The target is a DUF1659 domain-containing protein from Caballeronia hypogeia, or possibly one domain of it. Its sequence is: MNATITSHQTAANGDPELHVFTFQVDGDGVPRSQQVTVRTARVLARELDNRTALDALMRAIASAQPSDYDALVGTRYEDT

The binder is an antibody Fv, which starts as: VH: EVQLQESGPSLVKPSQTLSLTCSVTGVSVDLFFWNWIRKFPGNKFEYMGYIGYGDDIFYNPSLKSRISFTRDTSKNQFYLKLNSVTTEDTATYYCAINLADIWGAGTTVTVSS VL: DVVMTQSPVSLPVSLGDQASISCRSSQSLLNSNGDTQLHWFLQKPGQSPKLLIYKLSNRDSGVPDRFSGSGSGTDFTFKISRVEAEDLGVYFCFQSAQDLRTFGGGTKLEIK

Here is the predicted structure of the unmutated complex.
Amino acid sequence: MNATITSHQTAANGDPELHVFTFQVDGDGVPRSQQVTVRTARVLARELDNRTALDALMRAIASAQPSDYDALVGTRYEDT
Amino acid sequence: EVQLQESGPSLVKPSQTLSLTCSVTGVSVDLFFWNWIRKFPGNKFEYMGYIGYGDDIFYNPSLKSRISFTRDTSKNQFYLKLNSVTTEDTATYYCAINLADIWGAGTTVTVSS
Amino acid sequence: DVVMTQSPVSLPVSLGDQASISCRSSQSLLNSNGDTQLHWFLQKPGQSPKLLIYKLSNRDSGVPDRFSGSGSGTDFTFKISRVEAEDLGVYFCFQSAQDLRTFGGGTKLEIK
């Protein structure tokens, strides 16, 4: 399975935790698109064995500074 | 944001099958890991297992002969089926994501004749 | 199965006291990454469990710093430096070192 960050959308109220990332998941069935807020990514990143592409993606969002969020777009993660 | 809500019967007779639904919003149910956990009277928790992405499924060995997990991506729900229940299956049932980061509100099921 | 032994079963306190709860596992909870897969939850009556401490000593977001976790190997301690009324409820340790996750028996924190 692979996951790719496809976009970043800023929060209207300026709260960095409400920024939204869109990512595409493929390689294990029908490709699909999903969204998470930075807050949700921080919660889900706590499963940090990084055996899965989704764990790596969530951790990348959770650990990034807000000024770097746009730079995450296009980054691809793979299962190990 | 991710939210989970359990639903199902509150009363089931012995020997019947218990079927519960967890409704998920905020993320697709075919991603991540989705857990069933129950709490018995007396504050005793039991982990029942998970259904994960890629159909990675784990069942608690003590339940393995009676339990199954499934999911429906179109409804964004995942399910618990527990066969041949007894009064010992009386508990509050919770669904949760990943390391139980976010829990549903719980649903109480009584098994009684 | 990893057996989690939690004590005491009941912990009566006065507000402002320090509280200390013990949890012991039948085998090491350390994984190959050096993480200790031991977590602490609080459940208040009529509410869902709430994560307080994950992977031994990390406070969840929004959890006050009066809560702490420590320990090593198989012996773990959860502490509240100054108990407040909102802290009352049942505390559980929980291990995720194996797919068969297991819980301690709970400690009820209550007013004397």

The site spans a strand carrying R32 and Q34, a helical surface with T40, V43, L44, R46, L54 and M58, and the loop beginning at E47. Target residues have no prefix, while H: and L: mark the binder's heavy and light chains, each numbered sequentially. Every structure and ranking here is computed, and none is measured.

The first step combines H:Y53E in CDR-H2 with L:D60H in CDR-L2, and ranks lower than the start. The tyrosine lay against M1 and T52, whereas glutamate sits near the like-charged D79. Histidine gives up the salt bridge to R46 and hardly reaches it, and H:N98 loses E47. Either change could be responsible.

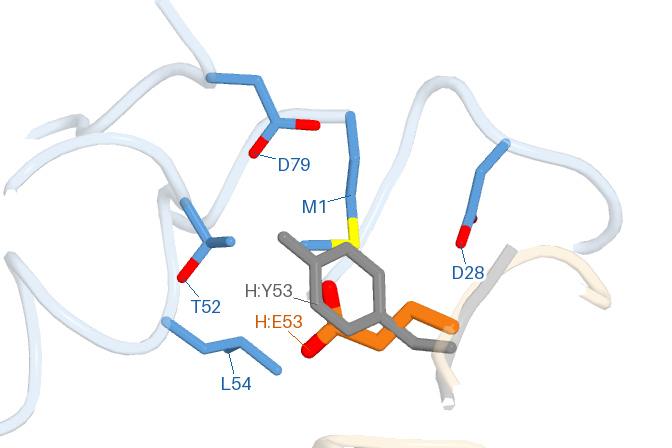
H:Y53E near M1, T52, L54 and D79, with the old side chain gray, the new one orange and target residues blue. Only one of the repeated predictions is pictured each time, with dashes for its possible hydrogen bonds; the discussion ignores those that don't recur across predictions.

Next, H:D101T in CDR-H3 and L:Q37L in CDR-L1 leave the ranking about level. The aspartate touched V43 and formed a salt bridge with R46, both of which threonine only grazes. Position L:37 has no stable contact either way. The starting design stays.

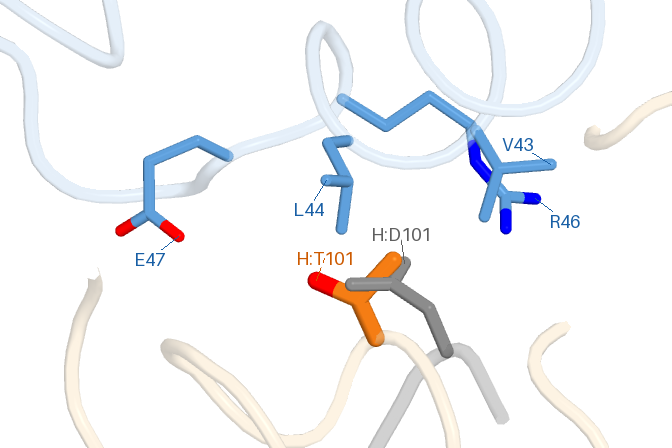
H:D101T beside V43, L44, R46 and E47.

Pairing H:D101T with L:D35N in CDR-L1 also ranks about the same as the start. Threonine now rests against R46, L:K55 picks up E47 as H:N98 loses it, and L:35 remains off the target. Together, the two steps suggest that the H:D101 salt bridge is dispensable.

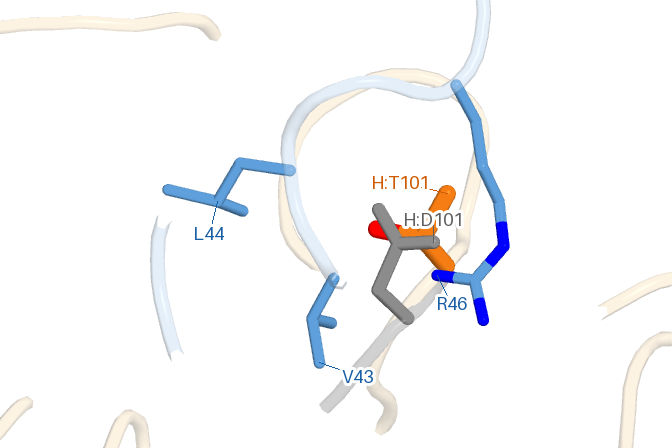
H:D101T with V43, L44 and R46.

H:V27T and H:F32L, both in CDR-H1, rank much lower, and the complex can no longer be placed reliably. Valine had touched Q34, and phenylalanine covered L44, L54 and M58. A smaller leucine may underfill that hydrophobic patch, though its effect cannot be separated from the threonine's.

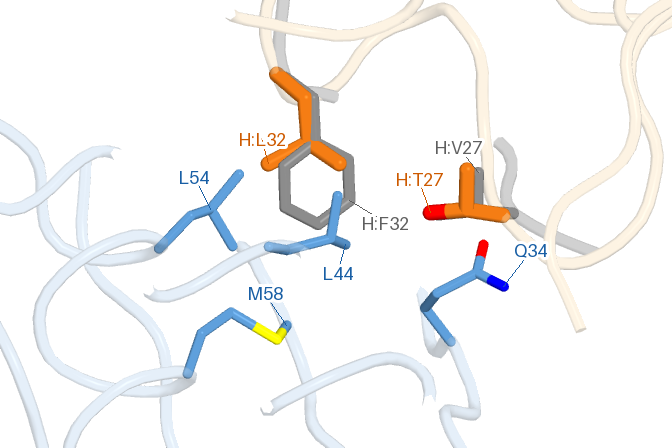
H:V27T and H:F32L laid onto the earlier pose, with Q34, L44, L54 and M58.

With H:Y53D and the CDR-H3 change H:N98I, the design ranks higher, and both are carried forward. Aspartate loses the tyrosine's contact with T52 and just brushes M1. Where asparagine leaned on E47, isoleucine makes a backbone hydrogen bond to it. H:I97 also gains E47 and H:L99 engages R46, while H:D101 and H:I102 release V43 and the H:D101 salt bridge goes. The gain plausibly comes from a reseated CDR-H3.

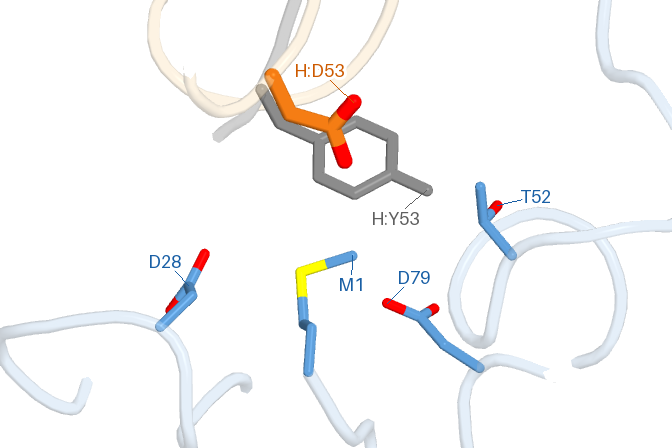
H:Y53D among M1, D28, T52 and D79.

H:V27S with L:K55W in CDR-L2 ranks lower than the best design so far. Tryptophan replaces a lysine that now sits near the like-charged R59, and it lies against R46 and hydrogen-bonds to its backbone. That looks helpful, so the cost may lie in CDR-H1: serine skims Q34 as valine did, but H:S28 loses its backbone bond there.

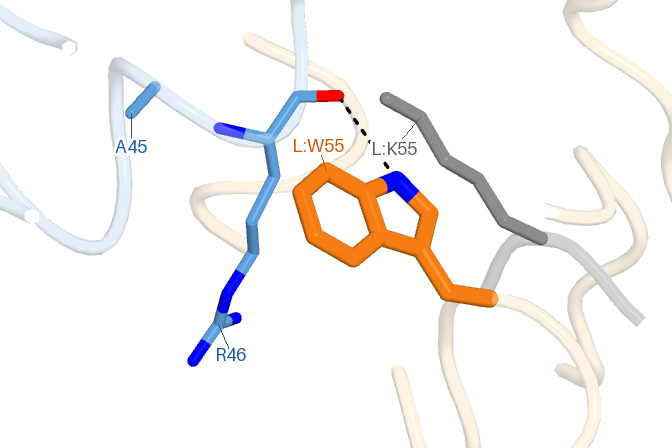
L:K55W next to A45 and R46.

For H:V27Q with L:K55Y, the ranking is essentially unchanged, and neither is kept. Tyrosine bonds to the R46 backbone and glutamine reaches the backbone of Q35, but H:S28 and H:L31 both lose Q34. Gains and losses may cancel.

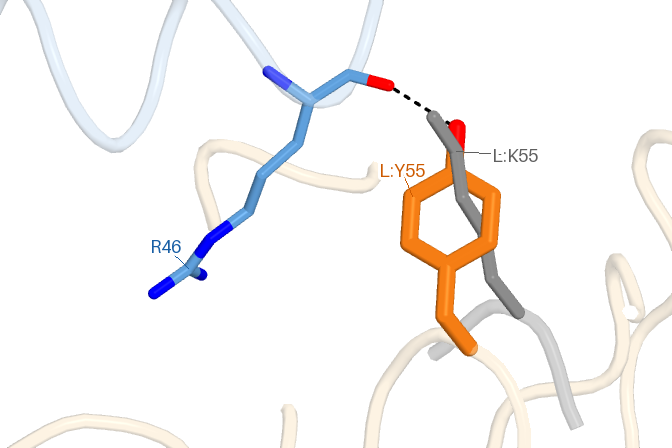
L:K55Y alongside R46.

Combining H:I102W in CDR-H3 with L:K55Y ranks higher and becomes the best design so far. Isoleucine had no lasting contact, whereas the broad indole covers T40, V43 and L44. Tyrosine removes the charge near R59, lies along R46 and bonds to its backbone. Both probably help by burying more of the helix, though neither is tested alone.

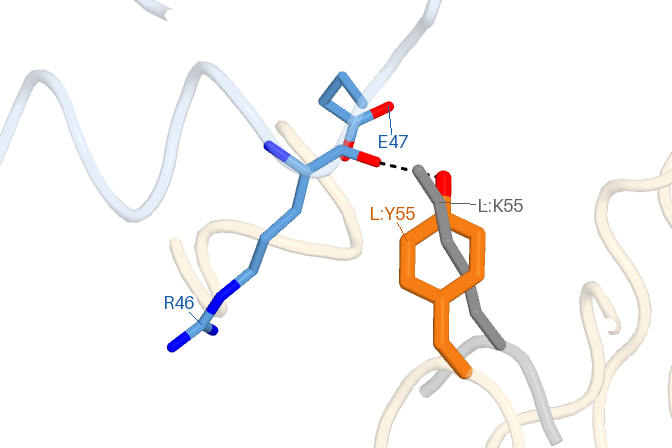
L:K55Y with R46 and E47.

The reversion H:I98N, together with L:N33Y in CDR-L1, ranks far lower. Tyrosine reaches D49 from a position that had been free, but asparagine loses the backbone bond to E47 and only grazes L44. H:I97 and H:L99 also leave E47, H:L99 loses its bond to R46, and H:D53 comes near D79. This fits the idea that isoleucine helps seat CDR-H3.

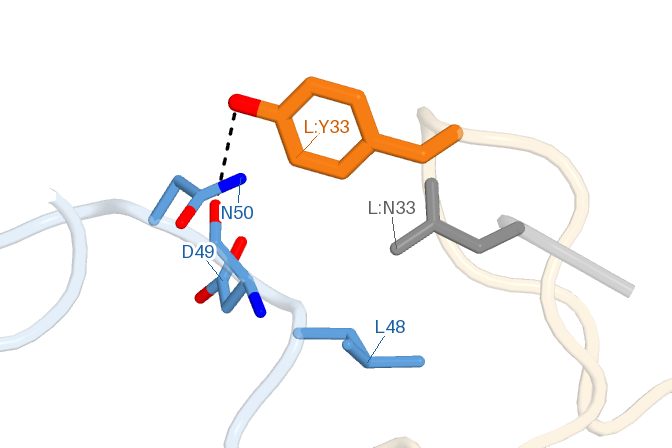
L:N33Y by L48, D49 and N50.

H:V27S plus H:L99D in CDR-H3 also ranks far lower, with no dependable pose. Valine had touched Q34, and leucine lay against R46 and E47, bonding to both through its backbone. Aspartate would remove that nonpolar cover and put an acid beside E47, although the serine may share the blame.

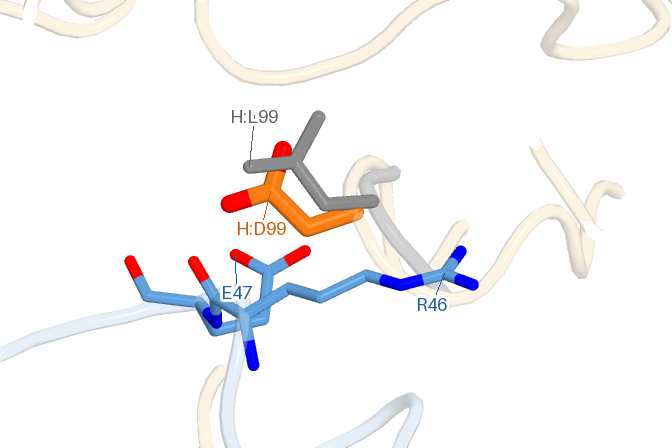
H:L99D laid onto the earlier pose, with R46 and E47.

Changing L:Y55L and L:D60S together puts the design much lower. Leucine keeps neither of the tyrosine's interactions with R46, and serine reduces a salt bridge to a hydrogen bond. The likely cause is a loosened hold on this arginine at two points.

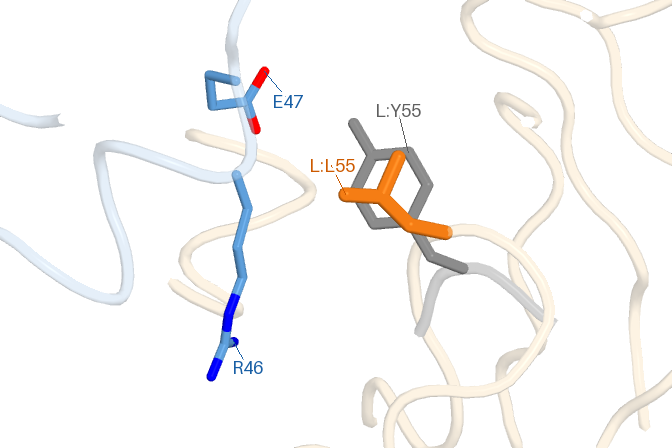
L:Y55L near R46 and E47.

L:N33V and the framework change L:Y54V rank lower. Position L:33 is off the target before and after, and valine at L:54 still touches R46, so the contacts do not explain the drop. Perhaps a ring covers the arginine better.

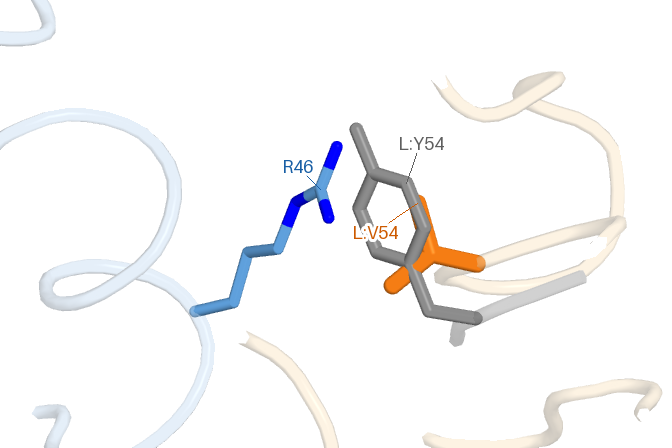
L:Y54V beside R46.

With H:F32W and H:L99K, the design ranks far lower. Tryptophan still meets L44, L54 and M58. Lysine even gains a salt bridge to E47, but loses the leucine's side-chain contact with R46 and backbone bond to E47, while H:I97 leaves L44 and E47. Extra bulk or buried charge may displace CDR-H3.

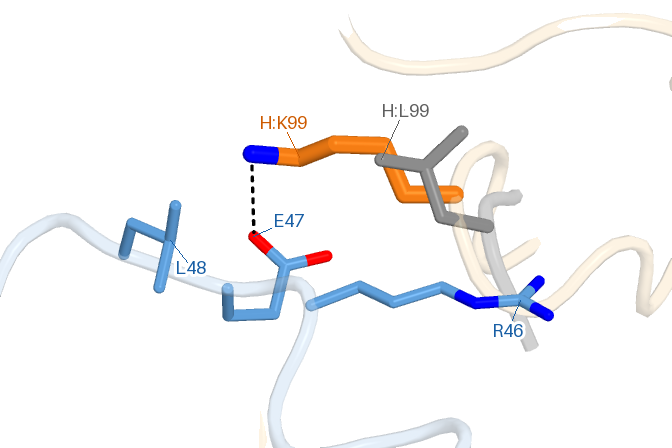
H:L99K among R46, E47 and L48.

H:S28R in CDR-H1 and H:I97L in CDR-H3 rank higher, and both are kept. Serine scarcely reached Q34, whereas arginine lies along R32 and Q34 and makes a backbone bond to Q34. R32 also gains a backbone bond from H:D30 and a salt bridge from H:D53, acids that may offset the adjacent positive charges. Leucine retains L44 but drops E47, so the strand contacts seem the likelier benefit.

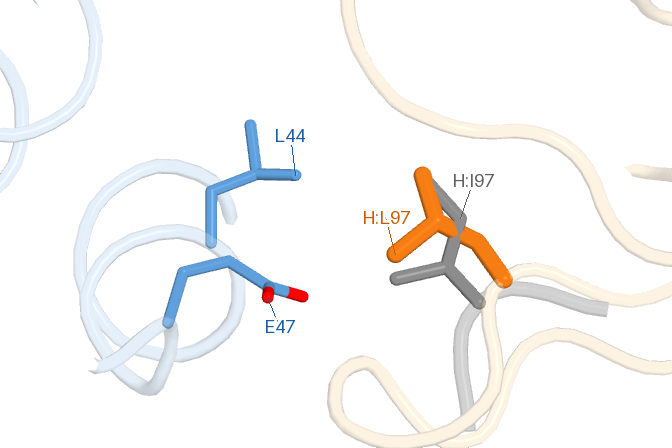
H:I97L with L44 and E47.

H:L99F with L:D60N ranks much lower. Phenylalanine keeps the leucine's contacts with R46 and adds E47, and H:D53 gains M1. However, asparagine trades the R46 salt bridge for a hydrogen bond, and H:G26 loses its bond to Q34. The lost charge, the larger ring or both could be at fault.

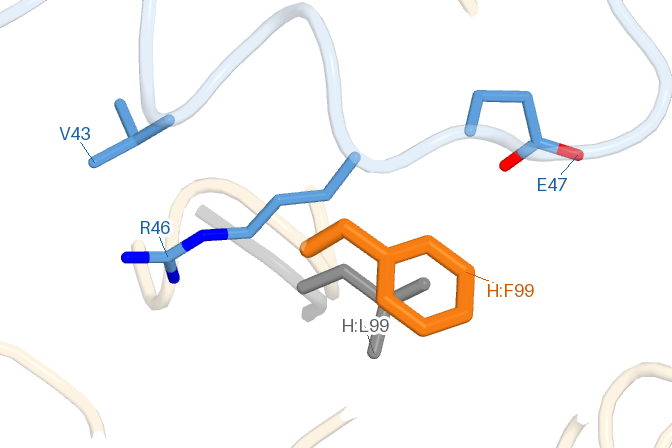
L99F of the heavy chain beside V43, R46 and E47.

The best design overall carries H:S28R, H:Y53D, H:I97L, H:N98I, H:I102W and L:K55Y. It ranks far higher than the start, with a moderately confident predicted interface: VH: EVQLQESGPSLVKPSQTLSLTCSVTGVRVDLFFWNWIRKFPGNKFEYMGYIGDGDDIFYNPSLKSRISFTRDTSKNQFYLKLNSVTTEDTATYYCALILADWWGAGTTVTVSS VL: DVVMTQSPVSLPVSLGDQASISCRSSQSLLNSNGDTQLHWFLQKPGQSPKLLIYYLSNRDSGVPDRFSGSGSGTDFTFKISRVEAEDLGVYFCFQSAQDLRTFGGGTKLEIK

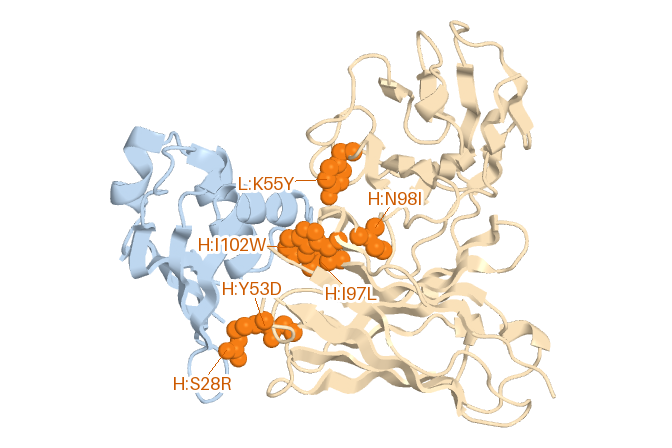
The final complex, with the target pale blue, the binder pale orange and side chains that differ from the start as orange spheres.

The predictions favor a binder that covers the hydrophobic surface and holds a target arginine on either side. H:L31 meets F23, V25 and L54, H:F32 meets L44, L54 and M58, and leucine at H:97 and tryptophan at H:102 extend the cover over T40, V43 and L44. Isoleucine is preferred at H:98, perhaps for loop shape, since it has no steady contact in the final model. R46 is best surrounded by leucine at H:99, tyrosines at L:54 and L:55, and aspartate at L:60. On the strand, the models favor CDR-H1 backbone bonds to Q34 and R32, arginine at H:28, and aspartate at H:53 to pair with R32.

They argue against removing the L:D60 charge, shrinking either of those tyrosines, resizing H:F32, or putting a charge or ring at H:99. Polar replacements for H:V27 bring no evident gain. Because every change comes paired with another, these preferences remain inferences.